# Substitutions in a nanobody directed at an acyl carrier protein

The site on this acyl carrier protein from Actinomycetes mixes acidic and hydrophobic side chains across helices and an adjoining loop. Covering such a surface poses a chemical problem: nonpolar groups gain from leaving water, whereas the carboxylates beside them are costly to desolvate.

Target sequence: MSADRPDSGVDLIADILADLLDLESEQVTADTPLTAIDGWDSVNALRVLVYLERSSGASVDYERFTAATTVADLAALVAPVPANEGPVR

Starting nanobody (VHH) sequence: EVQLVESGGGVVQPGGSLRLSCAASGFTLSDGRTYWYRQAAGIERELIASISPLGGTKYVDSVKGRFTISRDNSENTMYLQMNSLRAEDTGLYYCARREIIGVGGYRRILYWGQGTLVTVSS

The predicted pose of the binder on its target:
Amino acid sequence: MSADRPDSGVDLIADILADLLDLESEQVTADTPLTAIDGWDSVNALRVLVYLERSSGASVDYERFTAATTVADLAALVAPVPANEGPVR
Amino acid sequence: EVQLVESGGGVVQPGGSLRLSCAASGFTLSDGRTYWYRQAAGIERELIASISPLGGTKYVDSVKGRFTISRDNSENTMYLQMNSLRAEDTGLYYCARREIIGVGGYRRILYWGQGTLVTVSS
Repeated sequence: MSADRPDSGVDLIADILADLLDLESEQVTADTPLTAIDGWDSVNALRVLVYLERSSGASVDYERFTAATTVADLAALVAPVPANEGPVR
Repeated sequence: EVQLVESGGGVVQPGGSLRLSCAASGFTLSDGRTYWYRQAAGIERELIASISPLGGTKYVDSVKGRFTISRDNSENTMYLQMNSLRAEDTGLYYCARREIIGVGGYRRILYWGQGTLVTVSS
């Protein structure tokens, strides 16, 4: 069994979006607007929210989720504050 | 408990058809992307097709146009319709589900079935 670990919260979000919305994970960056993502609508946003809670093991702040506009905004919901994050390797 | 059970394999002549099934339990297939892989003797497992919650399908070039992946959500079952079979399609066929697990760190884990054998021979 192979385990492949995303290096950041952005990588986690990219993997979830690829699984749910038919996106290539390499096409998603921190600055990608959610509205630019094909398939992003209110139903699929809920699917992403549920997946995030399941994957992270923590509840996600719904008001912050609905206010998110970029992939980085979603990543911040489930990751430590980005200012403490080291260089991505 | 996540389980995947493949069925429908068998012996078929070149040019023939088979339909494989992957019955899932312990999770809902439409909640994430699921995959078909195959493995010929002495070779690593090869991803051949996948289907997303939205019904989006992807295929590797070697099966494109010959194989069709589909899903029946009411039966929680995924299918692989294999047409125009060739000797090189012989192998064990597995369905798989990726889970992304991330408490304190994130990782990708694939859950597999036991496989169903497809033999294409004259």

All structures and binding effects described here were predicted by computation, and none was measured. Residues are numbered sequentially along each chain, not by an antibody scheme. Each trial compared a substitution with the parent sequence, meaning the best design up to that point.

## Trial 1: R33Y

Binder Arg33, in CDR1, formed a salt bridge with target Asp22, hydrogen-bonded to the Ala18 backbone and lay against Asp19. In predicted binding, the R33Y variant was severely impaired, and it was discarded. It could not be placed reliably on the target, so its contacts were unknown. Removing a positive charge from this acidic patch was a plausible cause.

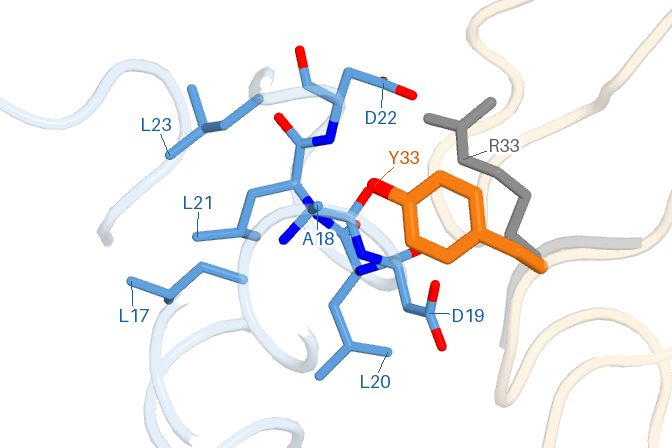
R33Y laid onto the parent's pose near target residues Leu17 to Leu23, with the old side chain gray, the new one orange and target residues blue. Only one of the repeated predictions is pictured each time, with dashes for its possible hydrogen bonds; only those that persist from model to model count as bonds in the text.

## Trial 2: R108Y

Binder Arg108, in CDR3, paired with target Asp15 and contacted Asp4, including through a hydrogen bond between backbones. R108Y made the nanobody bind much as before in the model and was not kept. Tyr108 preserved the Asp4 contacts, reached target Arg5 and Pro6, and hydrogen-bonded to Asp15. These interactions may have offset the lost salt bridge.

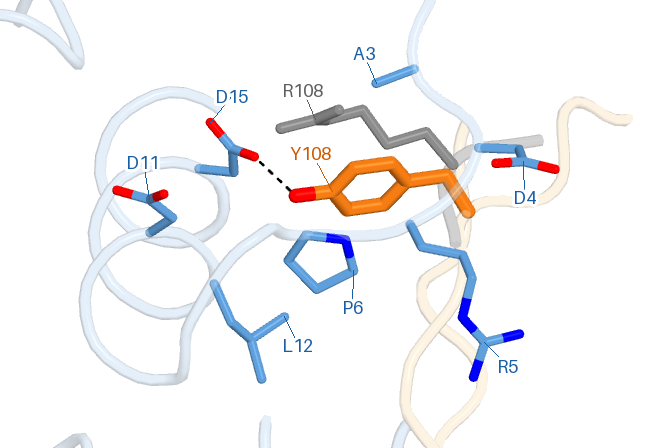
R108Y with target residues including Asp4, Arg5, Pro6 and Asp15.

## Trial 3: R108K

Lysine next replaced the same arginine, the partner of target Asp4 and Asp15. The R108K mutant was expected to bind about as well as the parent sequence, which stayed in place. Lys108 retained the Asp15 salt bridge but lost Asp4, while nearby CDR3 contacts rearranged. The Asp4 interaction therefore appeared dispensable.

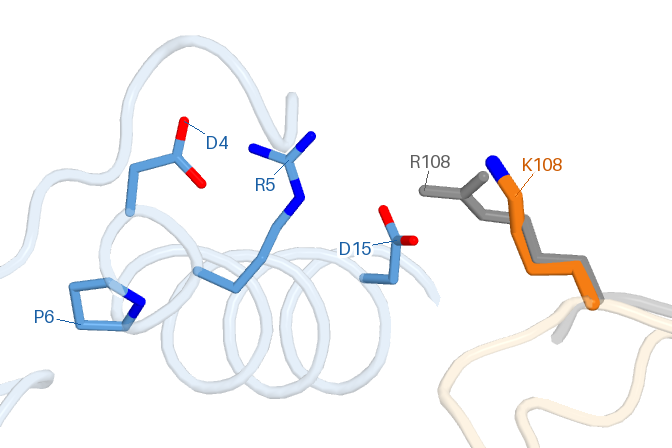
R108K with target Asp4, Arg5, Pro6 and Asp15.

## Trial 4: L54T

Binder Leu54, in CDR2, rested against target Leu21. Introducing L54T gave a predicted affinity that was essentially conserved, and the substitution was not adopted. Thr54 only grazed target Leu20, Asp22, Asn44 and Arg47, while hydrogen bonds to Asp19 and Ser55 appeared elsewhere. Either the leucine contact was worth little or these adjustments compensated for it.

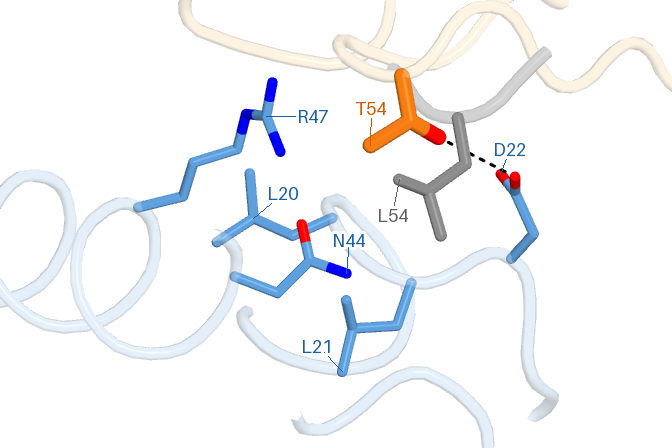
L54T with target Leu20, Leu21, Asp22, Asn44 and Arg47.

## Trial 5: R107D

Binder Arg107, in CDR3, made only marginal contact with target Ala3 and Asp4. When R107D was applied, computed binding went down, so arginine was retained. No dependable bound arrangement emerged for the variant. The sparse original contacts did not explain the loss, although reversing a charge near an acidic surface could have introduced repulsion.

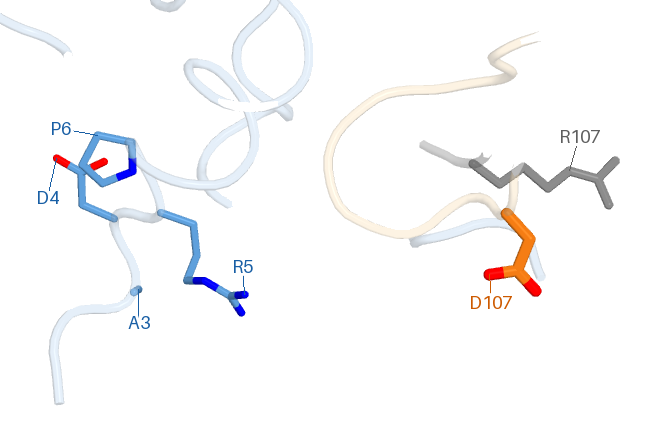
R107D with target Ala3, Asp4, Arg5 and Pro6.

## Trial 6: L29F

Binder Leu29, in CDR1, had no persistent contact with the target. L29F tended to leave modelled binding alone and was not carried forward. Phe29 likewise found no steady partner, which suggested that the added hydrophobic bulk lay outside the working interface.

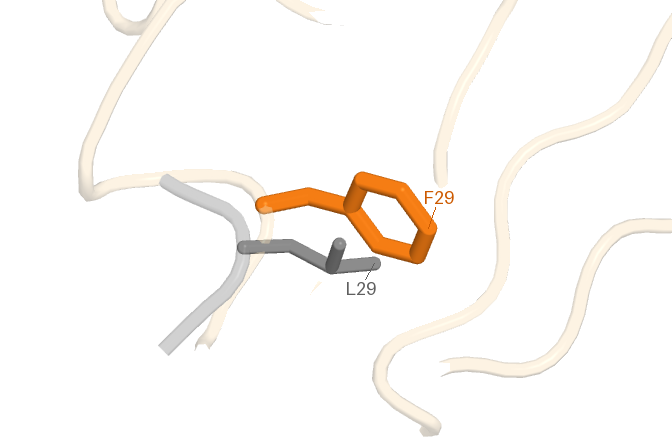
L29F, with no target residue near enough to be drawn.

## Trial 7: I101F

Binder Ile101, in CDR3, only brushed target Ser55. In predicted binding, the I101F variant was effectively unchanged, and the parent sequence stood. Phe101 made the same glancing contact, so the aromatic ring apparently found no further surface to cover.

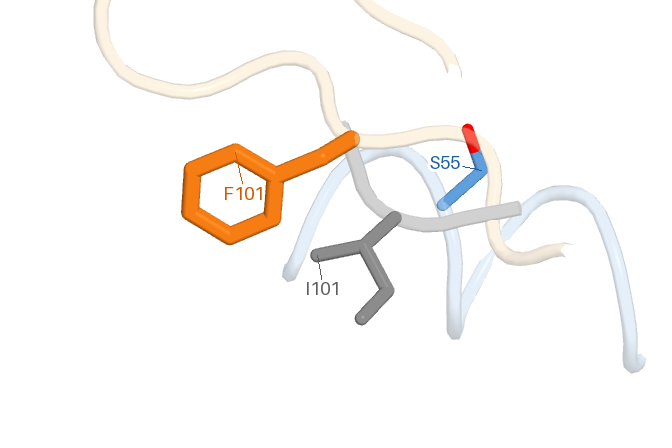
I101F beside target Ser55.

## Trial 8: S52K

Binder Ser52, in CDR2, hydrogen-bonded to target Asp22. S52K made the nanobody bind far better in the model, and this variant became the parent sequence.

Lys52 hydrogen-bonded to the backbone of target Ala18, Leu21 and Leu23 and formed a salt bridge with Glu24. Carbonyl oxygens left exposed where a helix ends are well suited to an ammonium group, and lysine probably reached a cluster that serine could not. The binder also shifted, its Arg33 exchanging a salt bridge with target Asp22 for one with Asp19, so the benefit may not have been purely local.

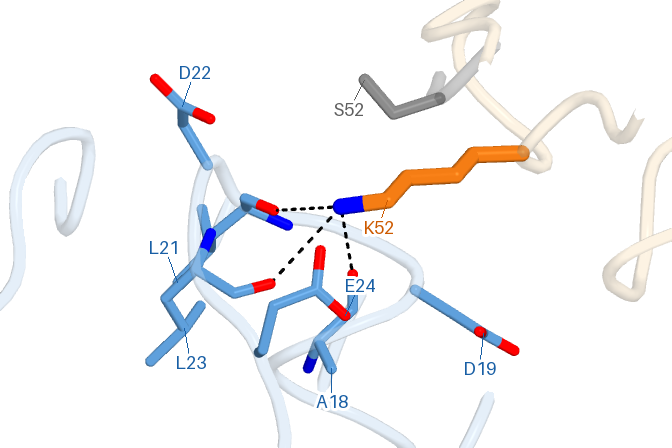
S52K with target residues including Ala18, Leu21, Asp22, Leu23 and Glu24.

## Trial 9: G102A

Binder Gly102, in CDR3, shared a main-chain hydrogen bond with target Ser55. The G102A mutant was expected to bind much as the parent sequence did and was not adopted. Ala102 kept the bond and added contact with target Leu12, Ser55 and Ser56, but binder Val103 lost its backbone bond to Ser55. Gains and losses may have cancelled.

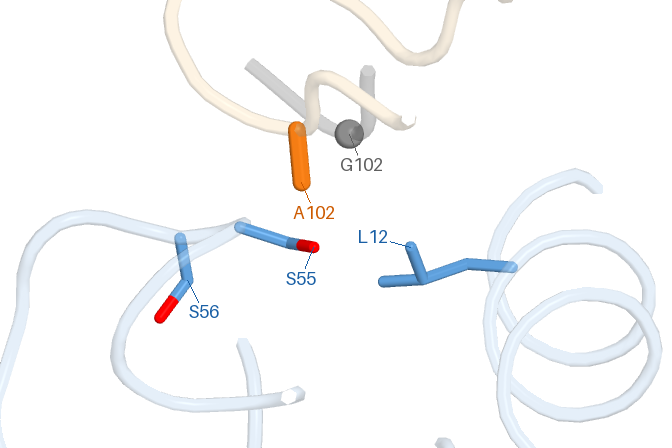
G102A with target Leu12, Ser55 and Ser56.

## Trial 10: I100L

Binder Ile100, in CDR3, lay against target Asp15 and Tyr51, and its backbone hydrogen-bonded to Ser55. Introducing I100L improved the predicted affinity, and it joined S52K in the parent sequence. Leu100 kept those contacts and also reached target Leu12 and Ile16. Because the residues are isomers, the gain probably reflected shape, with a branch farther from the backbone fitting better between the target helices.

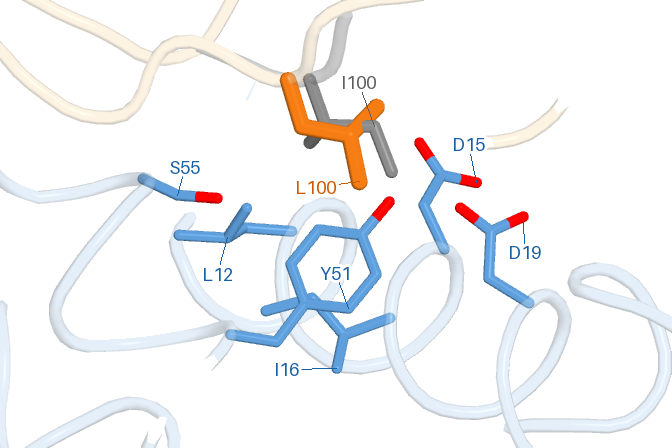
I100L with target residues including Leu12, Asp15, Ile16 and Tyr51.

## Trial 11: K52R

Binder Lys52 bonded to the backbone of target Ala18, Leu21 and Leu23 and leaned on Asp19. With K52R applied, computed binding fell, and lysine was kept. Arg52 gained a salt bridge with target Asp22 but lost the bond to Leu23. Positive charge alone thus seemed insufficient, and the flat guanidinium group may have matched the carbonyl cluster less well than a compact ammonium group.

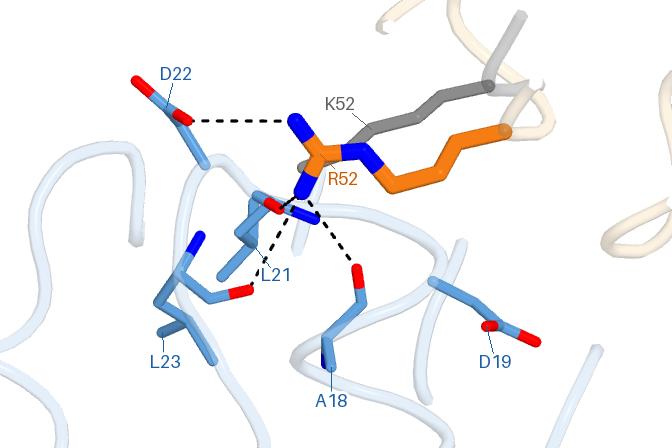
K52R with target Ala18, Asp19, Leu21, Asp22 and Leu23.

## Trial 12: R108K

In the parent sequence carrying S52K and I100L, binder Arg108 engaged only target Asp15, through a salt bridge. R108K had little effect on modelled binding and was set aside. Lys108 formed the same bridge, suggesting that either cation served here.

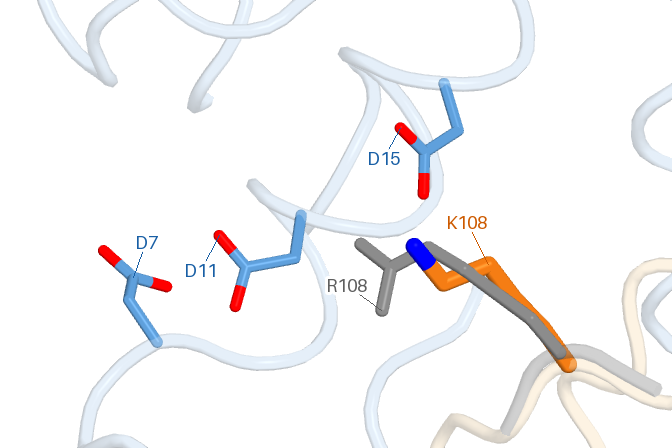
R108K with target Asp7, Asp11 and Asp15.

## Trial 13: G102A

Binder Gly102, still bonded to the backbone of target Ser55, was changed to alanine with Leu100 now present. In predicted binding, the G102A variant was improved, and it became the parent sequence.

Ala102 preserved the hydrogen bond and added close contact with Ser55. Its methyl group may also have restrained the loop. The same substitution had been neutral alongside Ile100, so its value may have depended on that neighbor, although the contacts did not clearly explain the difference.

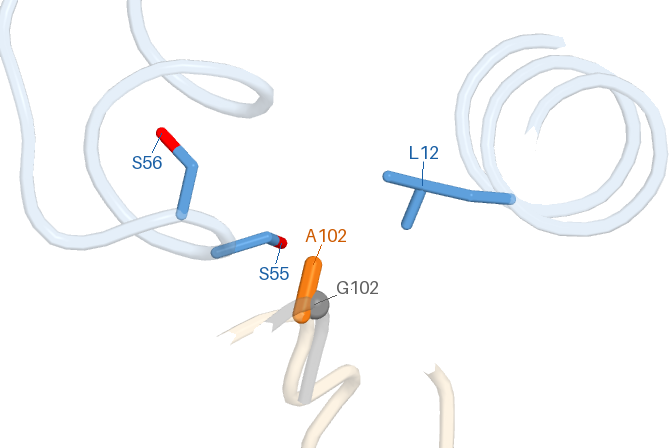
G102A near target Leu12, Ser55 and Ser56.

## Trial 14: L100M

Binder Leu100 sat among target Leu12, Asp15, Ile16 and Tyr51. The L100M mutant was expected to bind far less tightly than the parent sequence and was rejected. Met100 kept those partners and added target Asp19 and a backbone hydrogen bond to Tyr51. Elsewhere some contacts formed, but binder Arg33 lost its bond to target Ala18, and binder Asp31 and Pro53 lost packing against target Arg54 and Asp19, respectively. The longer, more flexible side chain may have unsettled the surrounding interface.

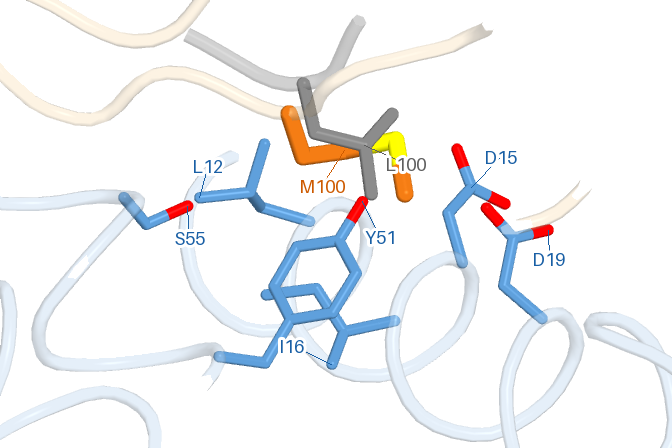
L100M with target Leu12, Asp15, Ile16, Asp19, Tyr51 and Ser55.

## Trial 15: K52Y

Binder Lys52 continued to donate hydrogen bonds to the backbone of target Ala18, Leu21 and Leu23. Introducing K52Y greatly compromised the predicted affinity, and the variant was dropped. Tyr52 lay against target Ala18, Leu21 and Asp22 without those bonds. The binder moved, losing its Arg33 salt bridge to target Asp19 and its Asp31 contacts with target Arg54. A bulky neutral ring apparently could not replace the ammonium group.

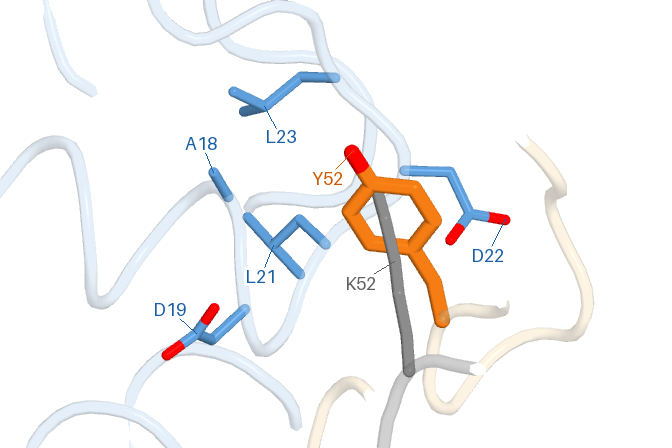
K52Y with target Ala18, Asp19, Leu21, Asp22 and Leu23.

## Trial 16: K52S

This trial restored the starting serine in place of binder Lys52, which held the target backbone at Ala18, Leu21 and Leu23. When K52S was applied, computed binding dropped sharply, so lysine remained. Ser52 returned to its hydrogen bond with target Asp22, the backbone bonds vanished and the binder repositioned. The lysine thus appeared to remain important even with Leu100 and Ala102 present.

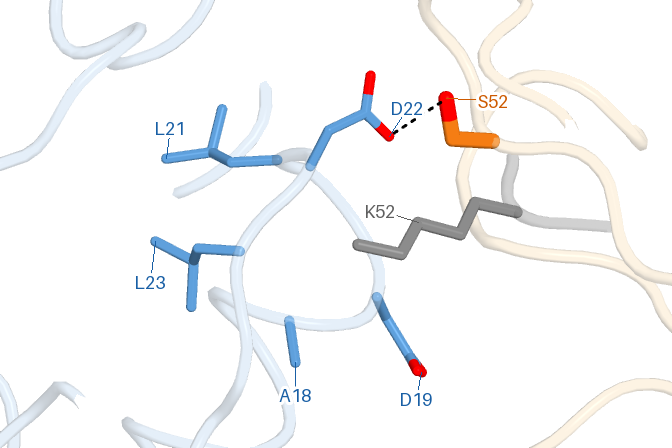
K52S with target Ala18, Asp19, Leu21, Asp22 and Leu23.

## Trial 17: R108K

With Ala102 in the parent sequence, binder Arg108 still paired with target Asp15. R108K left modelled binding about where it had been and was not retained. Lys108 again maintained the salt bridge, consistent with a position that tolerated different polar partners for Asp15.

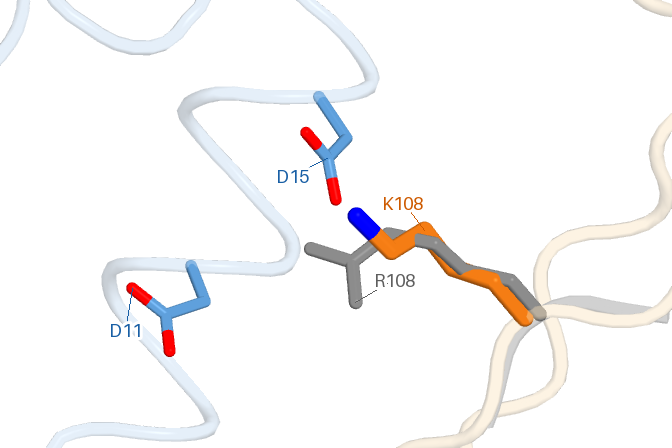
R108K with target Asp11 and Asp15.

## Trial 18: Y106L

Binder Tyr106, in CDR3, covered target Ser8, Asp11 and Leu12 and hydrogen-bonded to Asp15. In predicted binding, the Y106L variant was strongly impaired, and tyrosine was kept. Leu106 lacked the hydrogen bond and contacted target Leu12, Ser55, Ser56 and Val78. The binder shifted and lost packing at target Asp19, Arg47 and Arg54. The ring and hydroxyl probably helped to position CDR3, though this trial did not separate their roles.

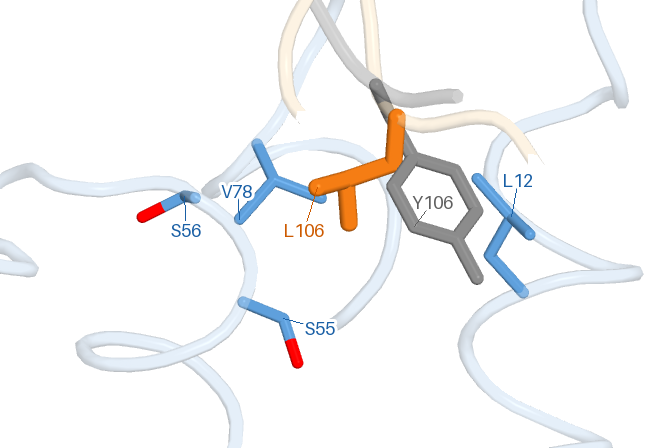
Y106L, with the old binder laid onto the new pose, near target Leu12, Ser55, Ser56 and Val78.

## The design carrying S52K, I100L and G102A

The best design overall combined S52K, I100L and G102A. It was predicted to bind far better than the starting nanobody, and its interface was modelled with confidence.

Final sequence: EVQLVESGGGVVQPGGSLRLSCAASGFTLSDGRTYWYRQAAGIERELIASIKPLGGTKYVDSVKGRFTISRDNSENTMYLQMNSLRAEDTGLYYCARRELIAVGGYRRILYWGQGTLVTVSS

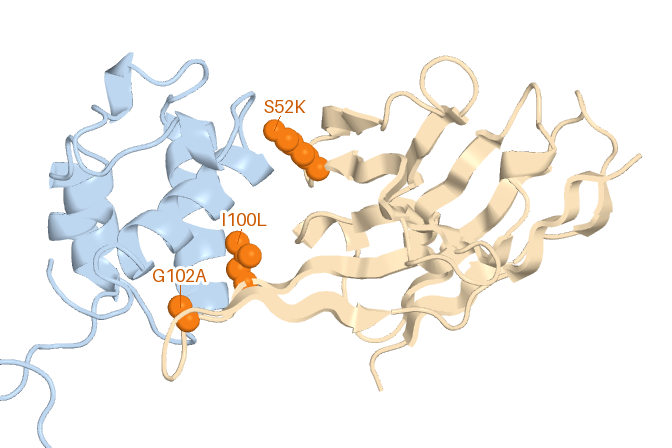
The whole final complex, with the target pale blue, the binder pale orange and the side chains introduced by S52K, I100L and G102A as orange spheres.

## What the predictions favor at this site

Around the target's acidic helix end and loop, the predictions favored cationic hydrogen-bond donors of particular shape. Binder position 52 was best served by lysine, which engaged the backbone of target Ala18, Leu21 and Leu23. Arginine was strongly preferred to tyrosine at binder position 33. In the final model, binder Arg33 and Arg98 paired with target Asp19, and binder Lys58 with target Glu24, although positions 58 and 98 were never varied.

Along the helices, the predictions favored a closely fitted CDR3: leucine at 100 against target Leu12, Ile16 and Tyr51, alanine at 102 beside target Ser55 once Leu100 was present, and tyrosine at 106 bonding to target Asp15. Binder position 108 accepted arginine, lysine or tyrosine, each keeping a polar link to Asp15. The substitutions tried at 29, 54 and 101 made little difference.

The models argued against replacing binder Lys52, even with arginine, and against tyrosine at 33, methionine at 100, leucine at 106 or aspartate at 107. Extra contacts alone did not ensure better predicted binding, which appeared to depend on well-placed positive charge and on hydrophobic side chains of matching shape.